The target is a response regulator from Alphaproteobacteria, possibly a single domain of it: MSPKILIVEDEAMVALDLEAWLEEFGYAPVGIAPDAATAYRLAATAPTLALVDLNLRDGLSGPEIGRRLAHEFGVRVLFMTANPRLLEPGIPGTLGVLAKPYEPQAVQAAIEFALERNPVAPPELRVFA

The starting design is a 63-residue minibinder: MSVEEQLREIELLQEQVFEEYLERKRRLREEGAGREEIRRLRRQYRRHFRKLSRREERTKRQQ

Here is the predicted structure of the unmutated complex.
Amino acid sequence: MSPKILIVEDEAMVALDLEAWLEEFGYAPVGIAPDAATAYRLAATAPTLALVDLNLRDGLSGPEIGRRLAHEFGVRVLFMTANPRLLEPGIPGTLGVLAKPYEPQAVQAAIEFALERNPVAPPELRVFA
Amino acid sequence: MSVEEQLREIELLQEQVFEEYLERKRRLREEGAGREEIRRLRRQYRRHFRKLSRREERTKRQQ
Repeated sequence: MSPKILIVEDEAMVALDLEAWLEEFGYAPVGIAPDAATAYRLAATAPTLALVDLNLRDGLSGPEIGRRLAHEFGVRVLFMTANPRLLEPGIPGTLGVLAKPYEPQAVQAAIEFALERNPVAPPELRVFA
Repeated sequence: MSVEEQLREIELLQEQVFEEYLERKRRLREEGAGREEIRRLRRQYRRHFRKLSRREERTKRQQ
């Protein structure tokens, strides 16, 4: 079965690009959540991993969304942001952050690490302790 | 209508079109659609979003 991946992103073109890349890499994008309410509703379908943008239209809600997905829904969480320093020293229970702009290959490698399919994190991913 | 009201209207339309895409994709998947059918739907909606993005840019320049 293809790993189920939730996308938390409110910029349509970014979200559609991620969705296309995930499908090409053999993952199963289970939905795109532009806000917290949608993210938590989709998390009930038990995705294996979520890709969470820090900045959503309602402000910097990404860190709290990621924290809740990890702690309340048991979802592996990778953050995606232009400003990874906003997450230092990390969000407990989440895996790391990938800086924008990212190449499709870096996204794939980060996901393989997060799914424990590859023990080596790509250099583009800042892994949280 | 003010520029600010026009921008809000464009944003609502972007959200509506995005939700429509997600719903149509969900239905295609339930019907057993393959990767090529999903890719075609995505390309159609990318064109919609490009048009809306250009309209948004033009409207912002009126400020």

The site centers on a helical stretch of the target, where nonpolar Ala12, Met13, Leu16 and Ala20 lie beside acidic Asp17, Glu19 and Glu23. Nearby loops add Asp10, Ile32, Pro34 and Arg57. The binder's first helix lays Phe18, Tyr21 and Leu22 against this surface, while its second brings Arg42, Arg46 and Phe49.

All the structures and outcomes here are computed predictions, not measurements. Each mutant is built on, and compared with, the best design so far: the incumbent.

The Glu11Lys + Arg42His + Arg46Lys mutant is predicted to be a worse binder than the starting design. Originally, binder Glu11 forms a salt bridge with target Arg57, while the two arginines pair with target Glu19, Glu23 and Asp17. The mutant has no reliable bound structure to inspect, but histidine is short and mostly uncharged, so it is probably a poor substitute at position 42. The starting design stays.

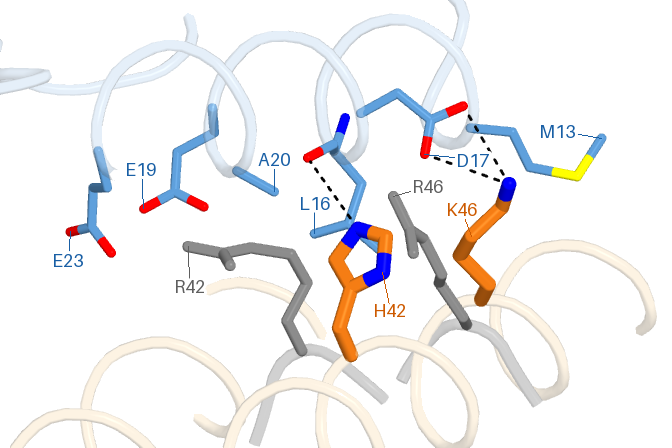
Arg42His and Arg46Lys near target Asp17, Glu19 and Glu23, with old side chains in gray, new ones in orange and target residues in blue. In every panel, a dashed line is a polar contact in that particular model; the discussion ignores those that don't recur across predictions.

Swap in Glu11Lys + Leu22Ile and predicted binding gets stronger. On the first helix, Ile22 keeps the leucine's contact with target Ile32 and adds Pro34. Lys11 has no lasting partner, but the binder's Glu19 takes over the salt bridge to target Arg57, and binder Arg29 gains a hydrogen bond to the backbone of target Pro29. Either the loop packing or the rearranged charges could be responsible. Both mutations carry forward.

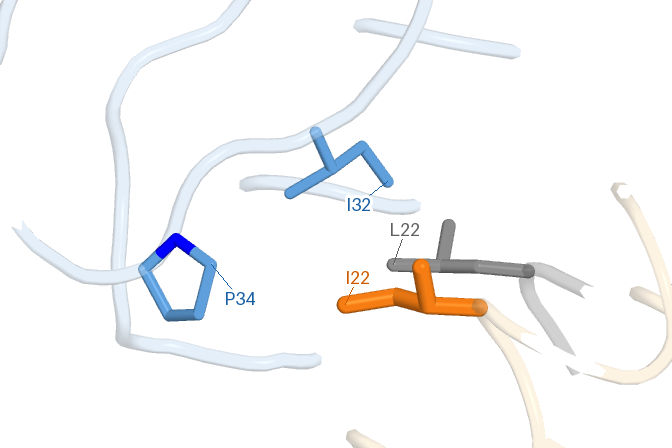
Leu22Ile beside target Ile32 and Pro34.

Modeling suggests that with Arg46Ile + Phe49Trp the binder loses much of its affinity. In the incumbent, Arg46 touches target Met13 and pairs with Asp17, while Phe49 covers target Ala12, Met13 and Leu16. Isoleucine cannot form that salt bridge, and tryptophan may be too bulky for the patch. With the mutant's placement uncertain, both explanations remain guesses. Neither mutation is kept.

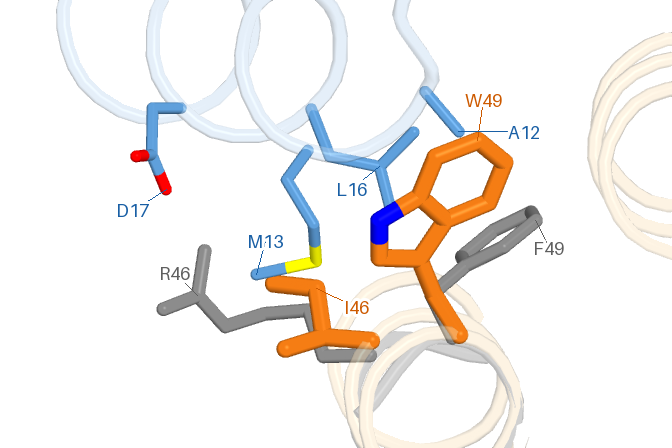
Arg46Ile and Phe49Trp laid onto the earlier design's pose, with target Ala12, Met13, Leu16 and Asp17.

The Glu19Asp + Phe49Tyr mutant looks neither better nor worse in the prediction, so the incumbent stays. The binder's shorter Asp19 still reaches target Arg57. Tyr49 holds on to target Ala12 and Met13 but lets go of Leu16, and binder Ile22 slips off target Pro34. These conservative changes appear tolerable together, perhaps because the charge and the ring both survive.

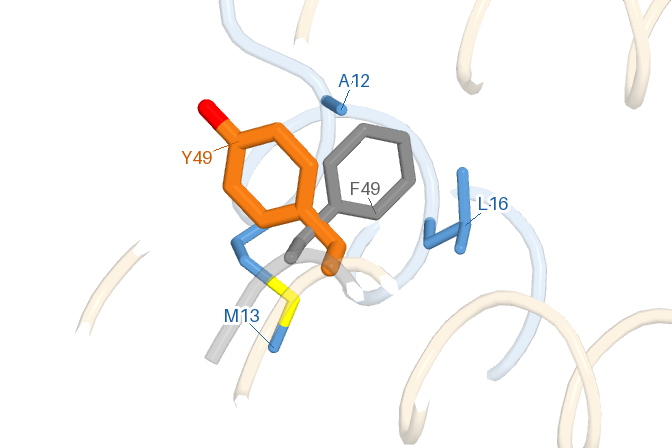
Phe49Tyr with target Ala12, Met13 and Leu16.

Introduce Phe18Ile + Glu19Thr and the design is expected to bind far more weakly. The incumbent's Phe18 spans the target's helix and loops, touching Asp10, Ala12, Ala15, Leu16 and Ile32. Isoleucine branches close to the backbone and may fill that space poorly, while threonine lacks the charge that binder Glu19 offers target Arg57. No dependable complex emerges to separate the two effects, and the pair is dropped.

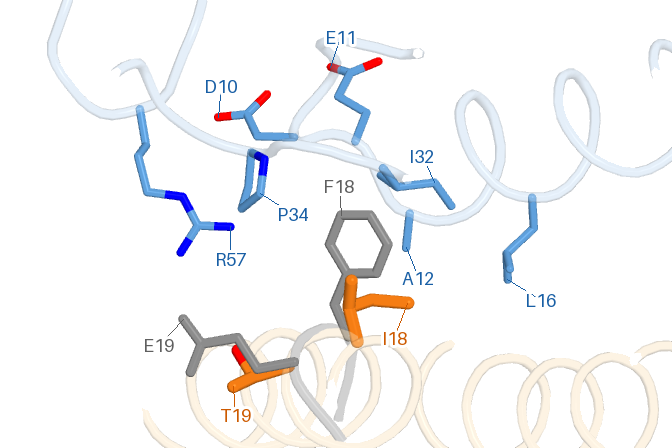
Phe18Ile and Glu19Thr among target residues including Ala12, Leu16, Ile32 and Arg57.

With Glu15Val + Phe49Met, computed affinity falls sharply. Binder Glu15 rests against target Arg57, which valine only grazes, and Met49 covers target Ala12 and Met13 without reaching Leu16. The first helix also loosens: Phe18 leaves target Leu16, and Ile22 leaves target Ile32. Target Arg57 loses its bridge to binder Glu19 and sits near the like-charged Lys11. The damage appears spread across the interface, and the incumbent stands.

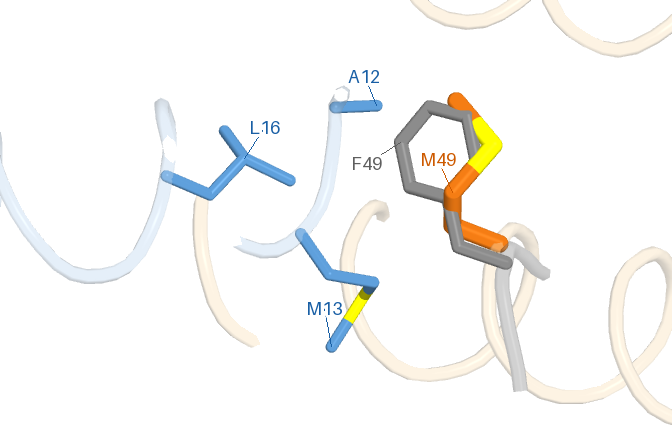
Phe49Met with target Ala12, Met13 and Leu16.

The Phe18Leu + Tyr21His mutant is predicted to be a far worse binder. It alters the broad contact made by Phe18 along with neighboring Tyr21, which lies against target Leu16 and hydrogen bonds to target Glu19. Shrinking both side chains may remove too much packing from the first helix, though the mutant cannot be placed well enough to tell. It is set aside.

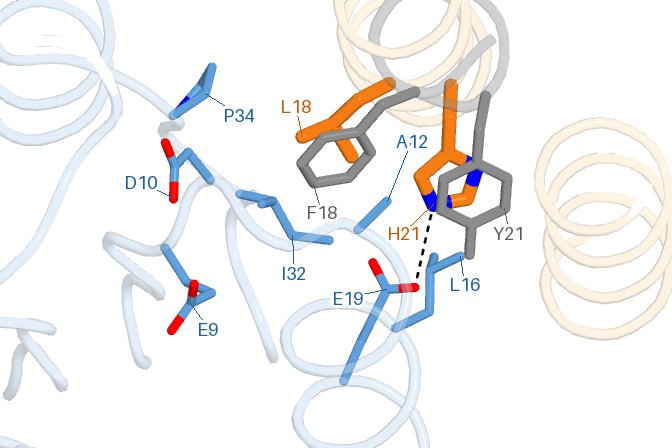
Phe18Leu and Tyr21His near target Asp10, Ala12, Leu16, Glu19 and Ile32.

Swap in Glu15Asn + Arg26Glu + Ile38Val and the binder ends up stronger in the prediction. Arg26 has no regular partner, whereas Glu26, further along the first helix than the main contacts, forms a salt bridge with target Arg41. Asn15 still leans on target Arg57, and position 38 still only brushes target Glu23. The new bridge is a plausible contributor, but it is not tested alone. All three mutations join the incumbent.

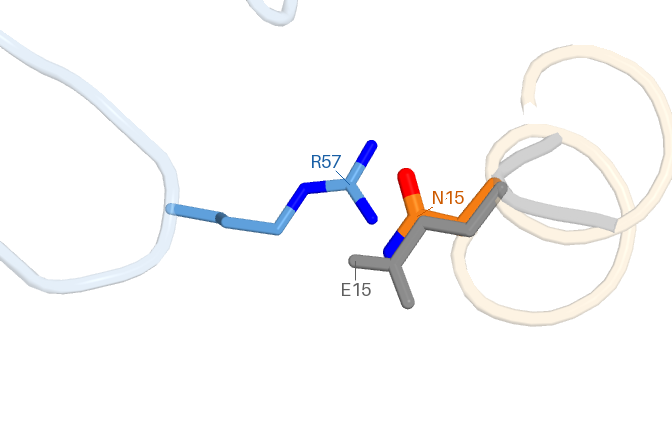
Glu15Asn beside target Arg57.

Modeling suggests that Asn15Gln + Arg46Val + Lys51Pro costs a great deal of affinity. Gln15 preserves the contact with target Arg57. Val46 still touches target Met13 but gives up the salt bridge to Asp17, and binder Glu26 parts from target Arg41. Position 51 makes no consistent contact either way, yet proline could distort the second helix because it cannot donate a backbone hydrogen bond. The incumbent remains.

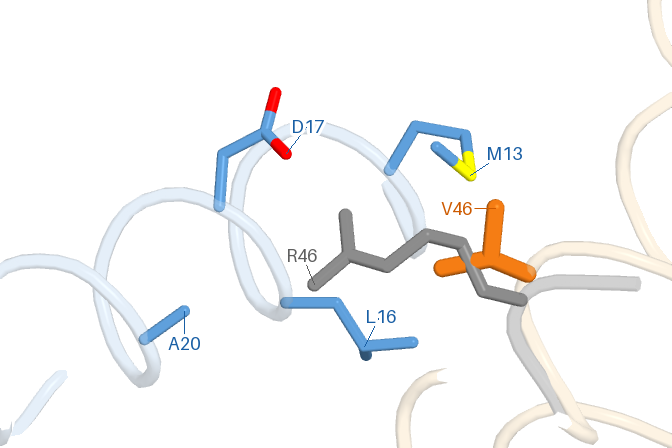
Arg46Val with target Met13, Leu16, Asp17 and Ala20.

The Ile22Met + Glu26Tyr + Val38Phe mutant looks like a much worse binder in the calculation. Met22 meets target Gly31 instead of Ile32 and Pro34, Tyr26 loses the bridge to target Arg41, and Phe38 finds nothing to hold. Binder Phe18 also leaves target Asp10 and Ala15. The new side chains seem to disturb existing contacts while offering little in return, and none is kept.

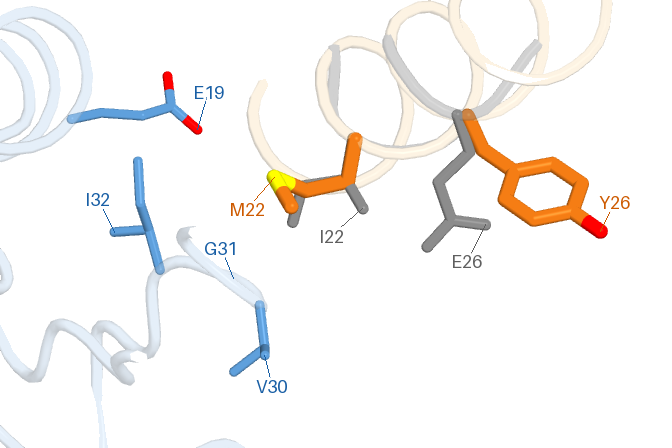
Ile22Met and Glu26Tyr, with the old binder laid onto the new pose, near target Glu19, Val30, Gly31 and Ile32.

Put in Ile22Trp + Arg39Asn + Arg42Tyr and predicted binding is far weaker. Arg39 has no stable contact to lose, but Arg42 lies across target Leu16 and Ala20 while pairing with target Glu19 and Glu23. Tyrosine cannot supply that charge, and tryptophan may crowd the target loop where Ile22 sits. There is no trustworthy bound structure to confirm either idea. The incumbent is unchanged.

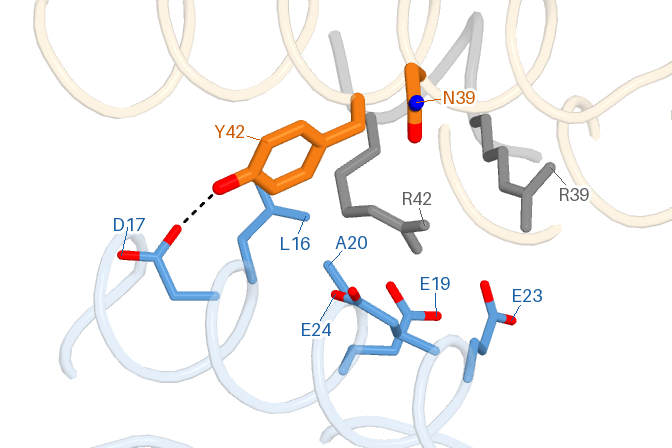
Arg42Tyr and Arg39Asn near target Leu16, Glu19, Ala20 and Glu23.

With Phe18Leu + Phe49Leu, the binder gains modeled affinity, and both mutations carry forward. Leu18 retains target Asp10, Ala12 and Ile32, a smaller footprint than the ring's, while Leu49 covers target Ala12, Met13 and Leu16 as before. Binder Arg46 adds packing against target Asp17, and binder Glu19 is no longer close to the like-charged target Asp35. However, the contacts with target Pro34 and Arg41 disappear, so the gain is not fully explained. Leu18's success here hints that Tyr21His was the earlier problem, although the surrounding sequence differs.

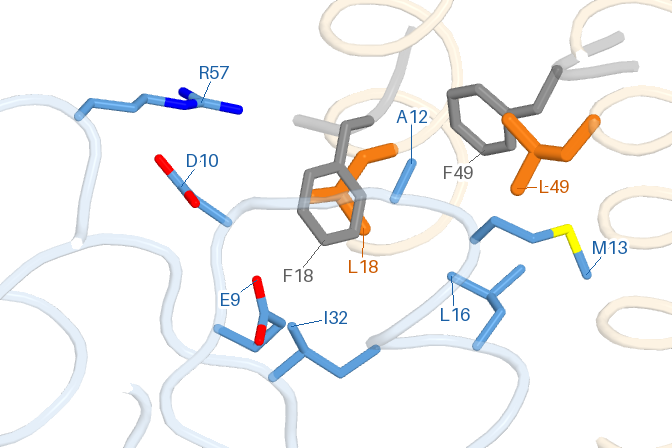
Phe18Leu and Phe49Leu among target Asp10, Ala12, Met13, Leu16 and Ile32.

The Arg42Lys + Leu49Phe + Arg50Ile mutant is predicted to bind far worse than the incumbent and is dropped. All three sit on the second helix, where Leu49 and Arg50 both touch target Met13. Lysine preserves the charge at position 42 but lacks arginine's broad guanidinium group, which may be needed to engage target Glu19 and Glu23 together. The complex is too uncertain to assign blame.

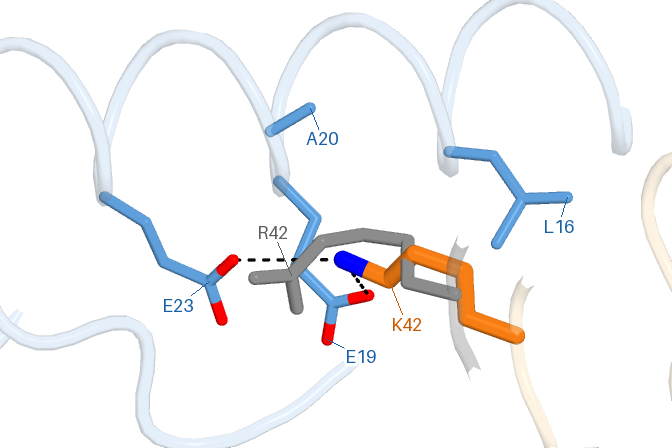
Arg42Lys with target Leu16, Glu19, Ala20 and Glu23.

Swap in Arg29Lys + Arg35Val and the design is expected to bind much like the incumbent. Lys29 skims target Pro29 and Val30, where arginine skims only Pro29, and position 35 stays in faint contact with target Glu23. Both lie at the rim of the interface, which probably explains why so little changes. Neither is adopted.

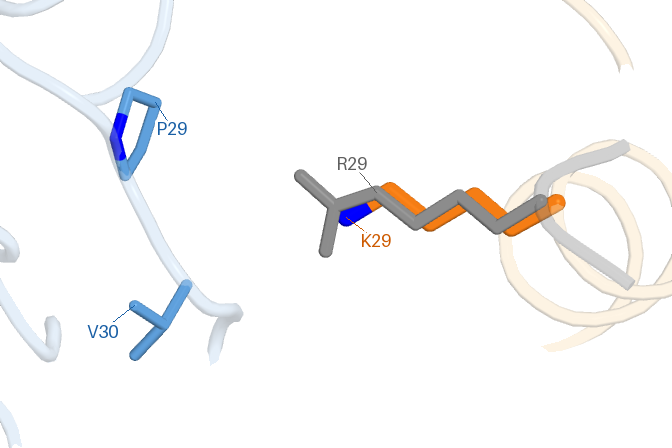
Arg29Lys beside target Pro29 and Val30.

Modeling suggests that with Gln14Lys + Glu19Asp the binder gains affinity. Position 14 only grazes target Ala12, before and after. Asp19 keeps the salt bridge to target Arg57, and binder Asn15 gains a backbone hydrogen bond with that same residue. The shorter acid may help the helix settle against the loop, but it brought no net gain earlier alongside Phe49Tyr, so Lys14 or the changed background could matter. Both mutations are kept.

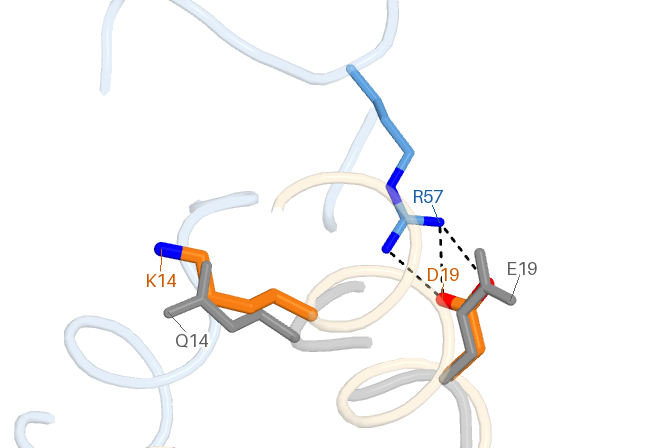
Glu19Asp and Gln14Lys with target Arg57.

The Asp19Gly + Leu49Phe mutant looks like a far worse binder in the prediction. Phe49 reaches target Leu16, which Leu49 misses in this incumbent, and binder Lys25 gains a salt bridge to target Glu23. Yet target Arg57 loses both its bridge to position 19 and its hydrogen bond with Asn15. Since earlier incumbents tolerate Phe49, the likelier culprit is glycine, which removes the charge and tends to destabilize helices. The mutant is discarded.

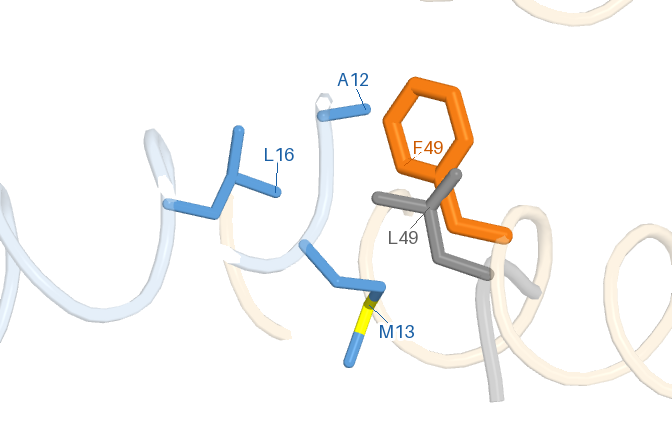
Leu49Phe with target Ala12, Met13 and Leu16.

The best design overall carries Glu11Lys + Gln14Lys + Glu15Asn + Phe18Leu + Glu19Asp + Leu22Ile + Arg26Glu + Ile38Val + Phe49Leu. Its interface is modeled with confidence, and it is predicted to bind far better than the start.

Its sequence is: MSVEEQLREIKLLKNQVLDEYIERKERLREEGAGREEVRRLRRQYRRHLRKLSRREERTKRQQ

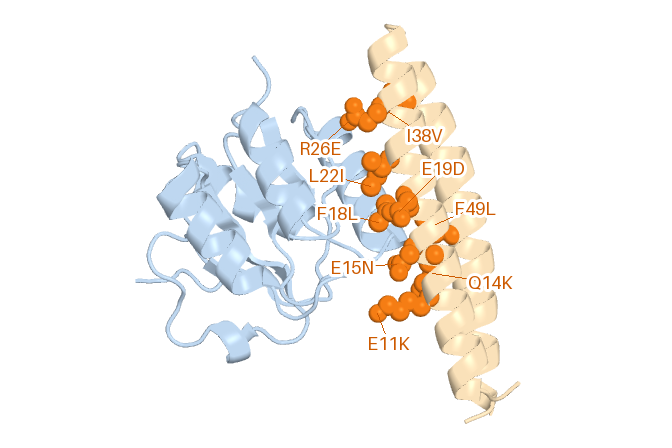
The final complex, with the target in pale blue, the binder in pale orange and side chains that differ from the start as orange spheres.

For this target, the predictions favor a core of medium-sized nonpolar side chains. Binder Leu18 sits against target Ala12 and Ile32, Ile22 against Ile32, and Leu49 against Ala12 and Met13. Phenylalanine is workable at 18 and 49, but the leucine pair fares better. Binder Tyr21 links this core to its polar edge, covering target Leu16 and hydrogen bonding to target Glu19.

Around the core, the predictions favor complementary charges. Binder Arg42 pairs with target Glu19 and Glu23, Lys25 with target Glu19, and Arg46 with target Asp17. Target Arg57 is best served by an acid at binder position 19, supported by Asn15. Rim positions 29 and 35 appear more forgiving.

Because every mutation came with others, the warnings are inferences. The predictions argue against replacing Arg42 or Arg46, even with lysine, and against losing Tyr21 or the acid at 19. They also disfavor tryptophan or methionine at 22 and 49, and proline or glycine within the binding helices.